# Designing a minibinder for a nematode F-box associated protein

A tryptophan sits on a loop of the target, an F-box associated domain-containing protein from Caenorhabditis remanei. On one side of it in the chain lies a strand, and on the other a helix bearing lysines. Our binder is a 64-residue miniprotein. What each substitution does is judged from computed structures, so both contacts and outcomes are predictions, not measurements.

Target sequence: MEIDCKSVVLRKNLIWDMKWNVFLQKWIAMETNQNLEYLELDHRELNVFRHRVLYGIPHEVVDEGVKRVLKIRSDATQEIRGGIDIKRIDGKTATFFEYRTTRIQFLAMSVH

Starting binder: MALKVRVYVNGKQYVLSLSAKAPRAILKSDNYTIEAVREGDTLYLEITGKRPVRKDDFELILEE

Modelled complex:
């Protein structure tokens, strides 16, 4: 059985917002991490992420009335409202949203 | 079948190799600990440090 790693969960990271900007620009250009489908970043709020990380990256703030069912980790999905979309050059969309469990809040990215 | 995780931190490249039979790797340096655990198709990655990472180049590249 072959298993491709498509999801990344980051904990206690020390990465500056500008480094995430470069990370995403390379993903948009398909230069790196082409198989990535899901990413979790801790300690980030969506509006702060938009201003500090997505500066200079075309994106769409999706209305809170828009519901979508997005893939999260391997075998699970999550209904989310709104979010922020970016587009990769091949037409794939990455949606950033706040993801909450009973105890922990994350910023998540799902590729669809 | 092996997942290679390339992490650039503070101008240095670190490579961790994970597989279904060896799904966990830990790299320690003077300033940072990088721990990677693979569960199915998910990579859990933890980078902790003794110092703020203001000047580091970060890049994450997943390869098979």
């Amino acid at each position: 059985m072959e298993i491709d790693c498509k999801s990344v969960v980051l904990r206690k990271n020390l990465i500056w917002d500008m480094k995430w900007n470069v990370f995403l620009q390379k993903w948009i250009a398909m230069e790196t991490n082409q198989n990535l489908e899901y990413l979790e970043l801790d300690h980030r709020e969506l509006n702060v992420f938009r201003h500090r990380v997505l500066y200079g990256i075309p994106h769409e703030v999706v209305d809170e009335g828009v519901k979508r069912v997005l893939k999260i980790r391997s075998d699970a999905t999550q209904e989310i409202r709104g979010g922020i979309d970016i587009k990769r050059i091949d037409g794939k969309t990455a949606t950033f949203f706040e993801y909450r469990t009973t105890r922990i809040q994350f910023l998540a990215m799902s590729v669809h | 079948m092996a997942l290679k995780v390339r992490v650039y931190v503070n101008g240095k490249q670190y490579v961790l190799s994970l597989s279904a039979k060896a799904p966990r790797a830990i790299l320690k340096s003077d300033n940072y600990t990088i721990e990677a655990v693979r569960e199915g198709d998910t990579l859990y990655l933890e980078i902790t440090g003794k110092r703020p990472v203001r000047k580091d180049d970060f890049e994450l590249i997943l390869e098979e």

That tryptophan is Trp16. In the starting model, the binder's fifth strand pairs with the backbone of target Ser7, Val9 and Arg11. A binder loop then passes Trp16, and the sixth strand lies against target Lys19, Phe23 and Asn33. Each mutant is made from the working design, the best so far, and compared with it.

## The paired strand

Q: What does E46D do, shortening an acidic side chain on the fifth strand?

A: It is predicted to strengthen binding. Residue 46 still lies against target Arg11 and Lys12, but its salt bridge switches from the lysine to the arginine. Binder Ile47 also gains backbone hydrogen bonding with target Lys12, so the benefit may come from longer strand pairing. Asp46 enters the working design.

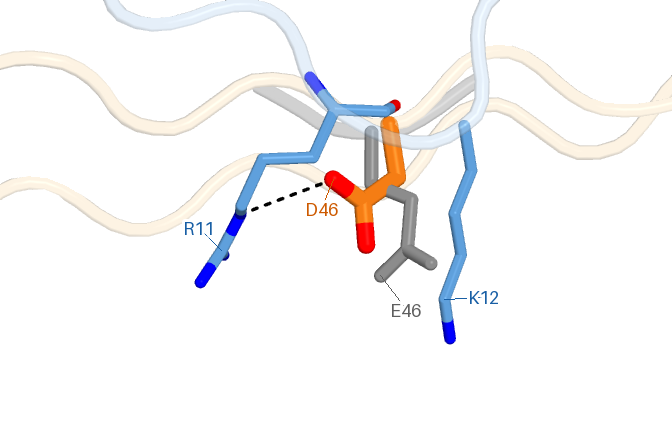
E46D beside target Arg11 and Lys12, with the old side chain gray, the new one orange and target residues blue. Here and below, any dashes link polar atoms that lie close in one sampled model; only those that persist from model to model count as bonds in the text.

Q: How does the same strand respond to L43N with D46Q?

A: Binding is predicted to weaken greatly, and the model cannot place the binder reliably. Binder Leu43 had rested against target Val8, and Asp46 had paired with target Arg11. Losing either the nonpolar contact or the charge could be responsible.

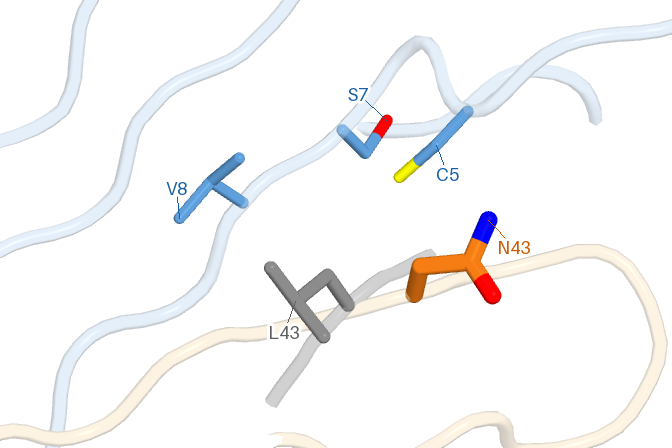
L43N near target Cys5, Ser7 and Val8, with the mutant laid onto the earlier pose.

## The loops and the sixth strand

Q: What follows from A20K and K55D in binder loops, plus D56M on the sixth strand?

A: This is a far better predicted binder, and its pose shifts. Lys20 forms a salt bridge with target Glu2, where alanine had no lasting contact. Asp55 settles against target Lys19, which the old lysine only grazed, plausibly easing repulsion. Met56 trades a backbone hydrogen bond to that same target lysine for contact with target Met18. The binder's Ile47 loses its new pairing. No single substitution can take the credit, and all three carry forward.

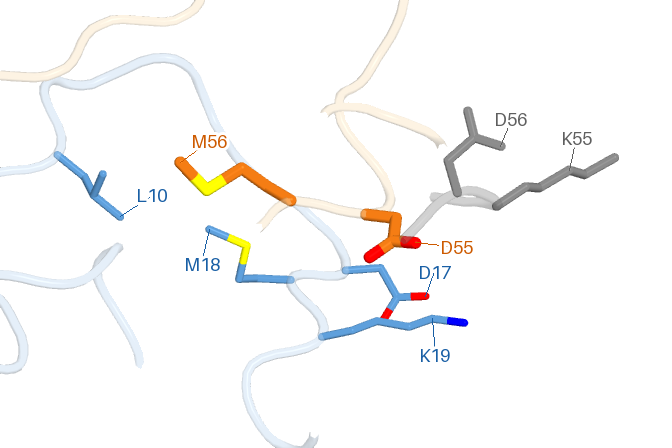
K55D and D56M near target Leu10, Asp17, Met18 and Lys19, with the old binder laid onto the new pose.

Q: And D57Q, which neutralizes the next residue along?

A: The calculation strongly disfavors it. In the shifted pose, binder Asp57 forms a salt bridge with target Lys26. Glutamine only brushes the helix at target Lys19, Val22 and Phe23, suggesting that this lysine-bearing surface suits a negative charge.

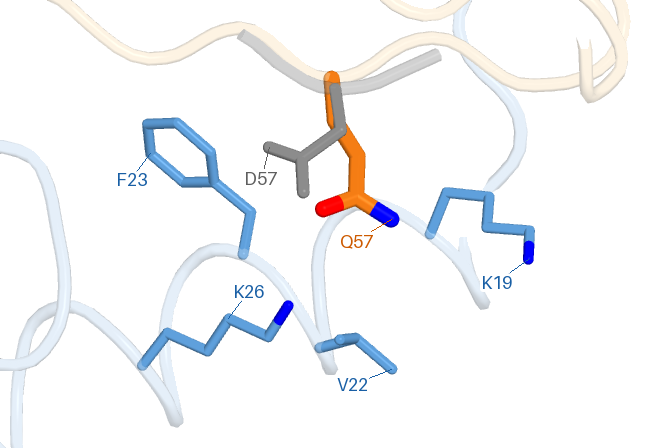
D57Q beside target Lys19, Val22, Phe23 and Lys26.

## The nonpolar face of the site

Q: Suppose L43I and L45F on the fifth strand are combined with M56Y?

A: The mutant is a much poorer predicted binder. Both fifth-strand residues keep their backbone pairing, and Phe45 reaches target Val8 as well as Leu10. Tyr56 leaves target Met18 for Leu10 and Ile15, while binder Asp41 loses a salt bridge to target Lys71. The new rings may crowd the site, but the contacts give no clear explanation.

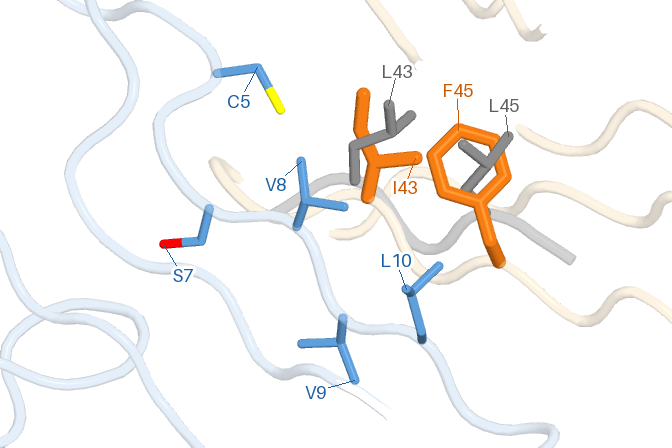
L45F and L43I along target Cys5, Ser7, Val8, Val9 and Leu10.

Q: What about L60Y on the sixth strand?

A: Predicted binding weakens sharply, leaving no dependable pose. Binder Leu60 had nestled against target Cys5 and Val8, its backbone hydrogen-bonded to target Asn33. Tyrosine's rigid ring and hydroxyl probably suit that space poorly.

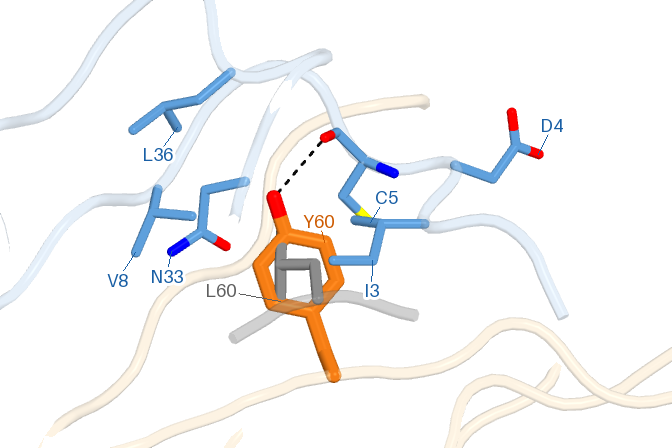
L60Y among target Ile3, Asp4, Cys5, Val8, Asn33 and Leu36.

Q: Nearby, F58H exchanges one ring for another. What happens?

A: It is heavily disfavored by the calculation, and the binder's placement becomes uncertain. Binder Phe58 had sat among target Val8, Leu10, Trp20, Phe23 and Leu39. Histidine is smaller and more polar, and these hydrophobic neighbors probably offer little to repay stripping water from its nitrogens.

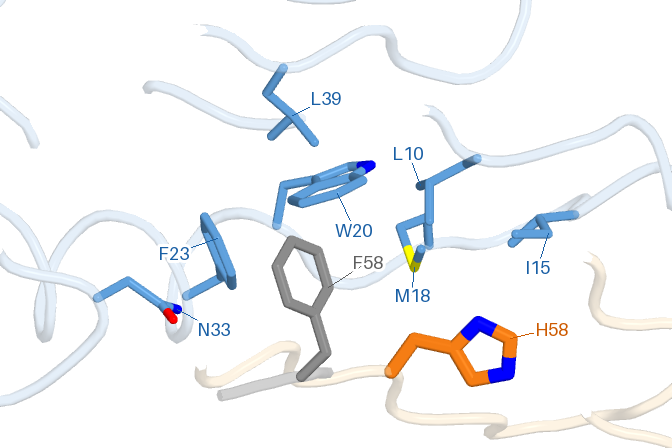
F58H among target Leu10, Ile15, Met18, Trp20, Phe23, Asn33 and Leu39, with the mutant laid onto the earlier pose.

## Around the rim

Q: How does R38M on the fourth strand fare alongside D46Q?

A: The pair is predicted to weaken binding. Binder Arg38 had donated hydrogen bonds to the backbone of target Glu2 and Ile3. Methionine's side chain cannot, and keeps only the contact with target Cys5. Gln46 touches target Arg11 and Lys12 but brings no charge to them. Either change could contribute.

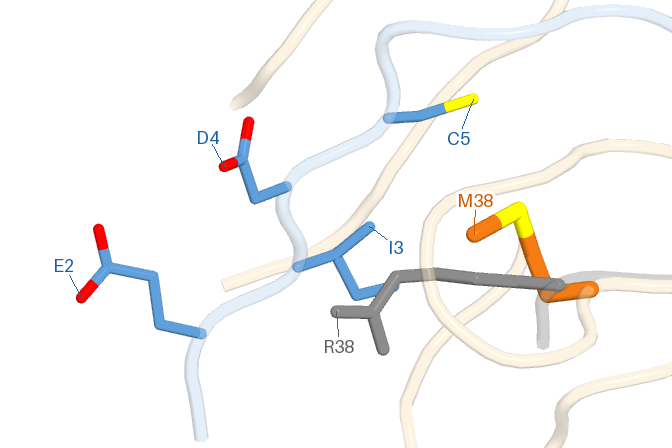
R38M near target Glu2, Ile3, Asp4 and Cys5.

Q: What comes of L18V on the second strand together with D55N?

A: Binding is predicted to be much weaker. Val18 loses the leucine's faint contact with target Ile3, and binder Arg38 swaps its contacts with target Ile3 and Cys5 for a salt bridge to Asp4. Asn55 stays against target Lys19, now uncharged. Lost attraction is a plausible cause, though this mutant does not isolate it.

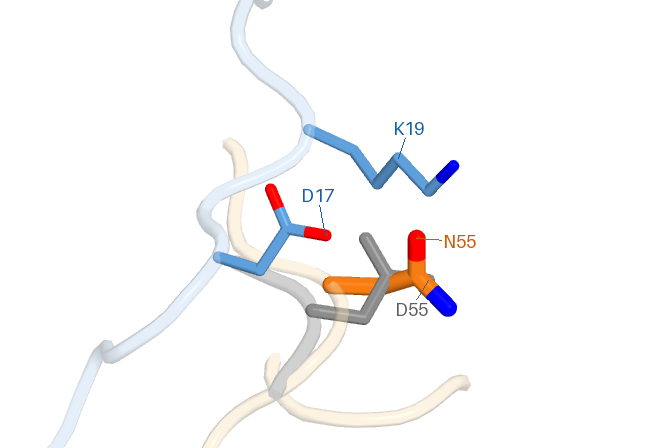
D55N beside target Asp17 and Lys19.

Q: What is the effect of E59S on the sixth strand?

A: It makes a far poorer predicted binder. Binder Glu59 had leaned on target Thr32, whereas serine merely skims target Asn33. The neighboring binder Phe58 also loses contact with target Trp20. The local changes seem small for so large an effect, so the cause remains unclear.

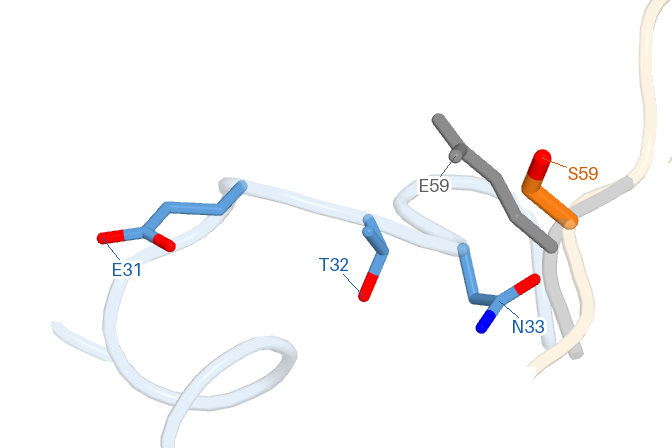
E59S near target Glu31, Thr32 and Asn33.

## Along the fifth and sixth strands

Q: Where do L43F, D57N and E59D lead?

A: The calculation disfavors them by a wide margin and yields no trustworthy pose. Together they enlarge the residue beside target Cys5, remove the charge facing target Lys26 and shorten the side chain at target Thr32. The second echoes D57Q, but the blame cannot be divided.

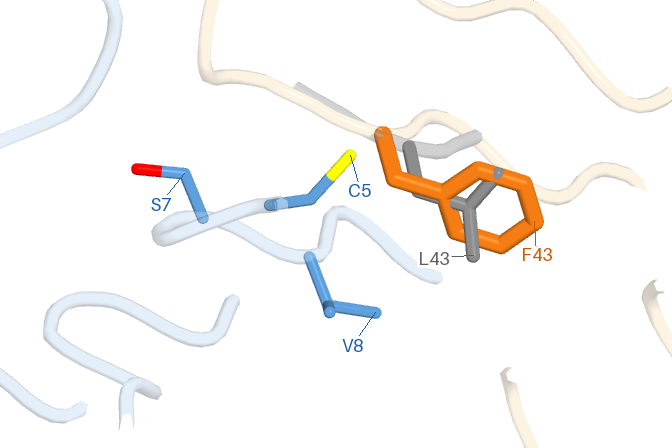
L43F beside target Cys5, Ser7 and Val8.

Q: What if D46E restores the original glutamate while I47N changes its neighbor?

A: This mutant is favored by the calculation. Asp46 had come to touch only target Arg11, and Glu46 recovers the salt bridge to target Lys12. Where Ile47 scarcely met target Asn13, Asn47 pairs with the backbone of target Arg11 and hydrogen-bonds to that of Lys12. Binder Val53 gains backbone pairing with target Leu14, although binder Arg38 loses its contacts with target Ile3 and Cys5.

Both substitutions join the working design. As with E46D, the gain accompanies new backbone bonding at position 47, which may matter more than which acid precedes it.

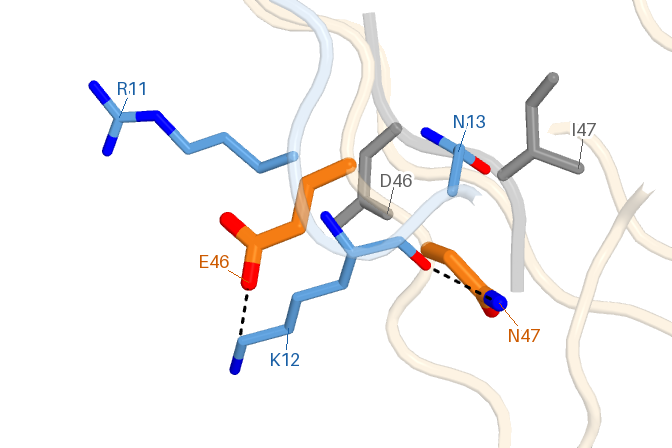
D46E and I47N beside target Arg11, Lys12 and Asn13.

## The tryptophan loop and its neighbors

Q: How do T48I and R54S in the binder's loop behave with E59S?

A: They give a poorer predicted binder. Neither residue at 48 holds a steady contact. Ser54 keeps the arginine's backbone pairing and contact with target Trp16 and adds a hydrogen bond to it, while Ser59 only grazes target Thr32 and Asn33. The added bond evidently does not offset the other changes.

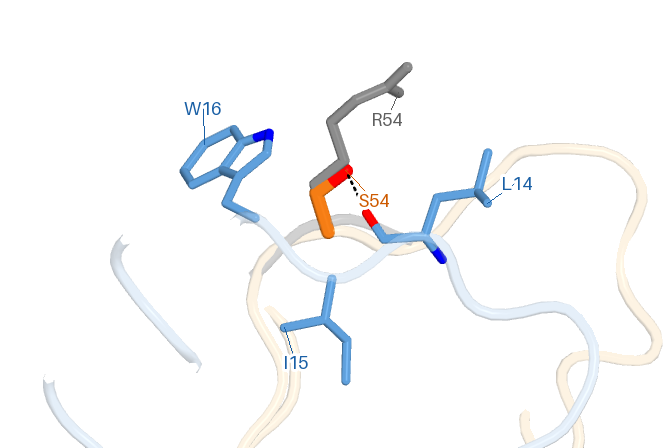
R54S near target Leu14, Ile15 and Trp16, in the mutant also carrying T48I and E59S.

Q: And R54S with E59S, leaving binder Thr48 alone?

A: Again binding is predicted to weaken. Ser54 stays with target Trp16 and bonds to the backbone of target Leu14. Ser59 keeps touching target Thr32, but binder Leu60 loses target Cys5. The decline therefore does not require T48I.

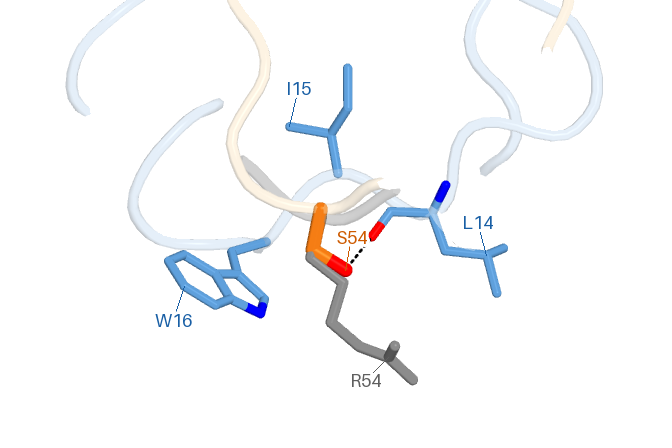
R54S near target Leu14, Ile15 and Trp16, in the mutant also carrying E59S.

Q: Back on the paired strand, what does L45G do?

A: A large loss of binding is predicted. Glycine keeps the backbone pairing with target Val9 and Arg11, but gives up the contact with target Leu10 and a backbone hydrogen bond to Asn13. Binder Asn47 and Val53 also lose bonds to target Lys12 and Leu14. Leucine probably both covers a nonpolar patch and steadies the strand, which flexible glycine does poorly.

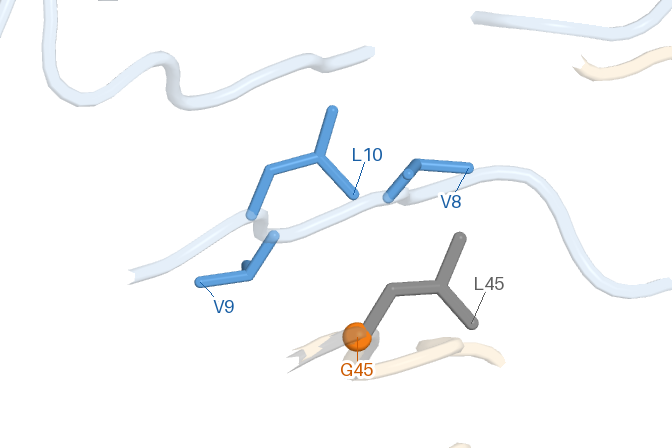
L45G opposite target Val8, Val9 and Leu10.

Q: What does R54S do by itself?

A: The calculation disfavors it. Serine retains the backbone pairing and contact with target Trp16 and adds the bond to target Leu14, while binder Met56 and Leu60 lose target Asn13 and Cys5, respectively. Arginine's long side chain may cover the tryptophan better, though the contacts do not establish this.

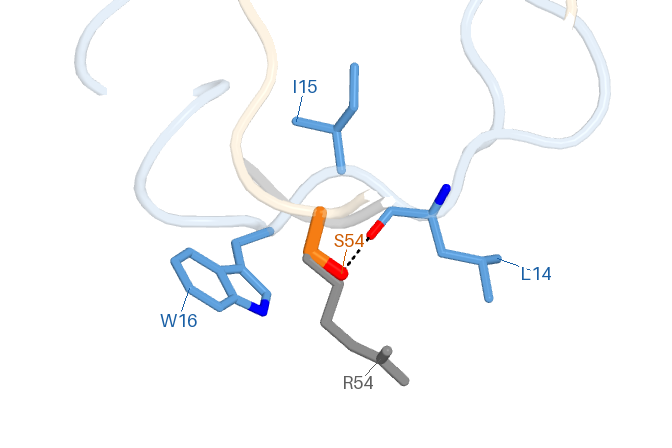
R54S alone, beside target Leu14, Ile15 and Trp16.

Q: What happens when V53P accompanies R54S?

A: Predicted binding is weaker than in the working design. Proline has no backbone NH to donate, and Pro53 hardly meets target Leu14, with which valine had paired. Ser54 keeps only a backbone hydrogen bond to target Trp16. Because R54S is disfavored alone, proline's own cost is uncertain.

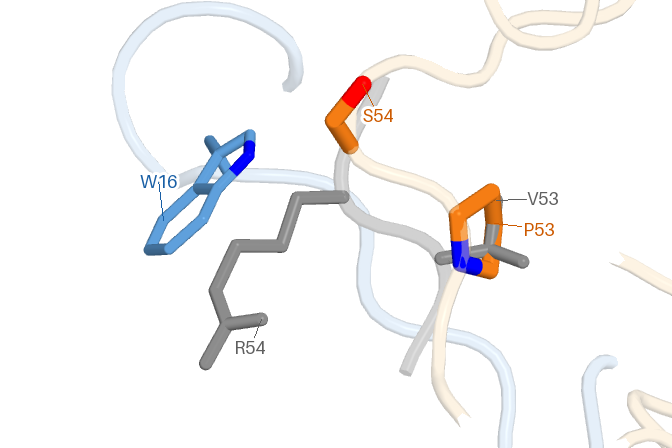
R54S and V53P near target Trp16, with the old binder laid onto the new pose.

## What this target wants

The best design overall carries A20K, I47N, K55D and D56M, with position 46 back at glutamate. It is a far better predicted binder than the start, and its interface is modelled with confidence.

Final binder: MALKVRVYVNGKQYVLSLSKKAPRAILKSDNYTIEAVREGDTLYLENTGKRPVRDMDFELILEE

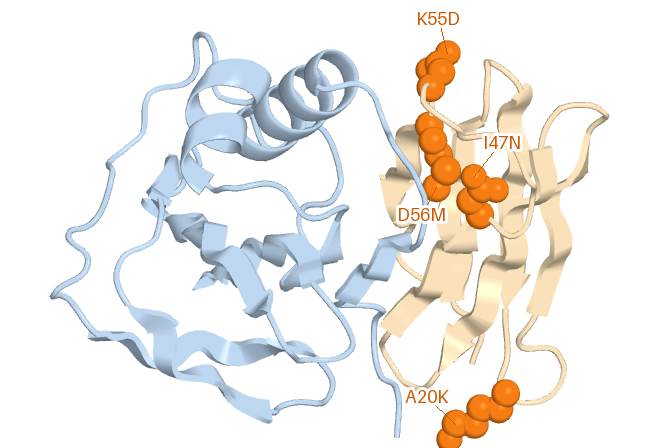
The final complex, with the target pale blue, the binder pale orange and side chains that differ from the start as orange spheres.

The predictions favor extended backbone pairing, from binder residues 41 to 47 along target Lys6 to Arg11, and from binder Val53 and Arg54 to target Leu14 and Trp16. They also favor well-fitted nonpolar side chains: binder Leu45 against target Leu10, Phe58 among target Val8, Phe23 and Leu39, and Leu60 by target Cys5, Val8 and Leu36. Every mutant replacing binder Leu43 is disfavored, though none changes it alone.

Around this core, the calculation prefers acids facing the target's lysines, most clearly binder Asp57 at Lys26. Support for binder Asp55 at Lys19, an acid at 46 near Lys12, and Asn47 bonding to the target backbone comes mostly from combined substitutions. Arginine at 54 and glutamate at 59 are each favored over serine.

On these predictions, the things to avoid are a polar ring at 58, a bulky tyrosine at 60, glycine at 45 and loss of the charge at 57.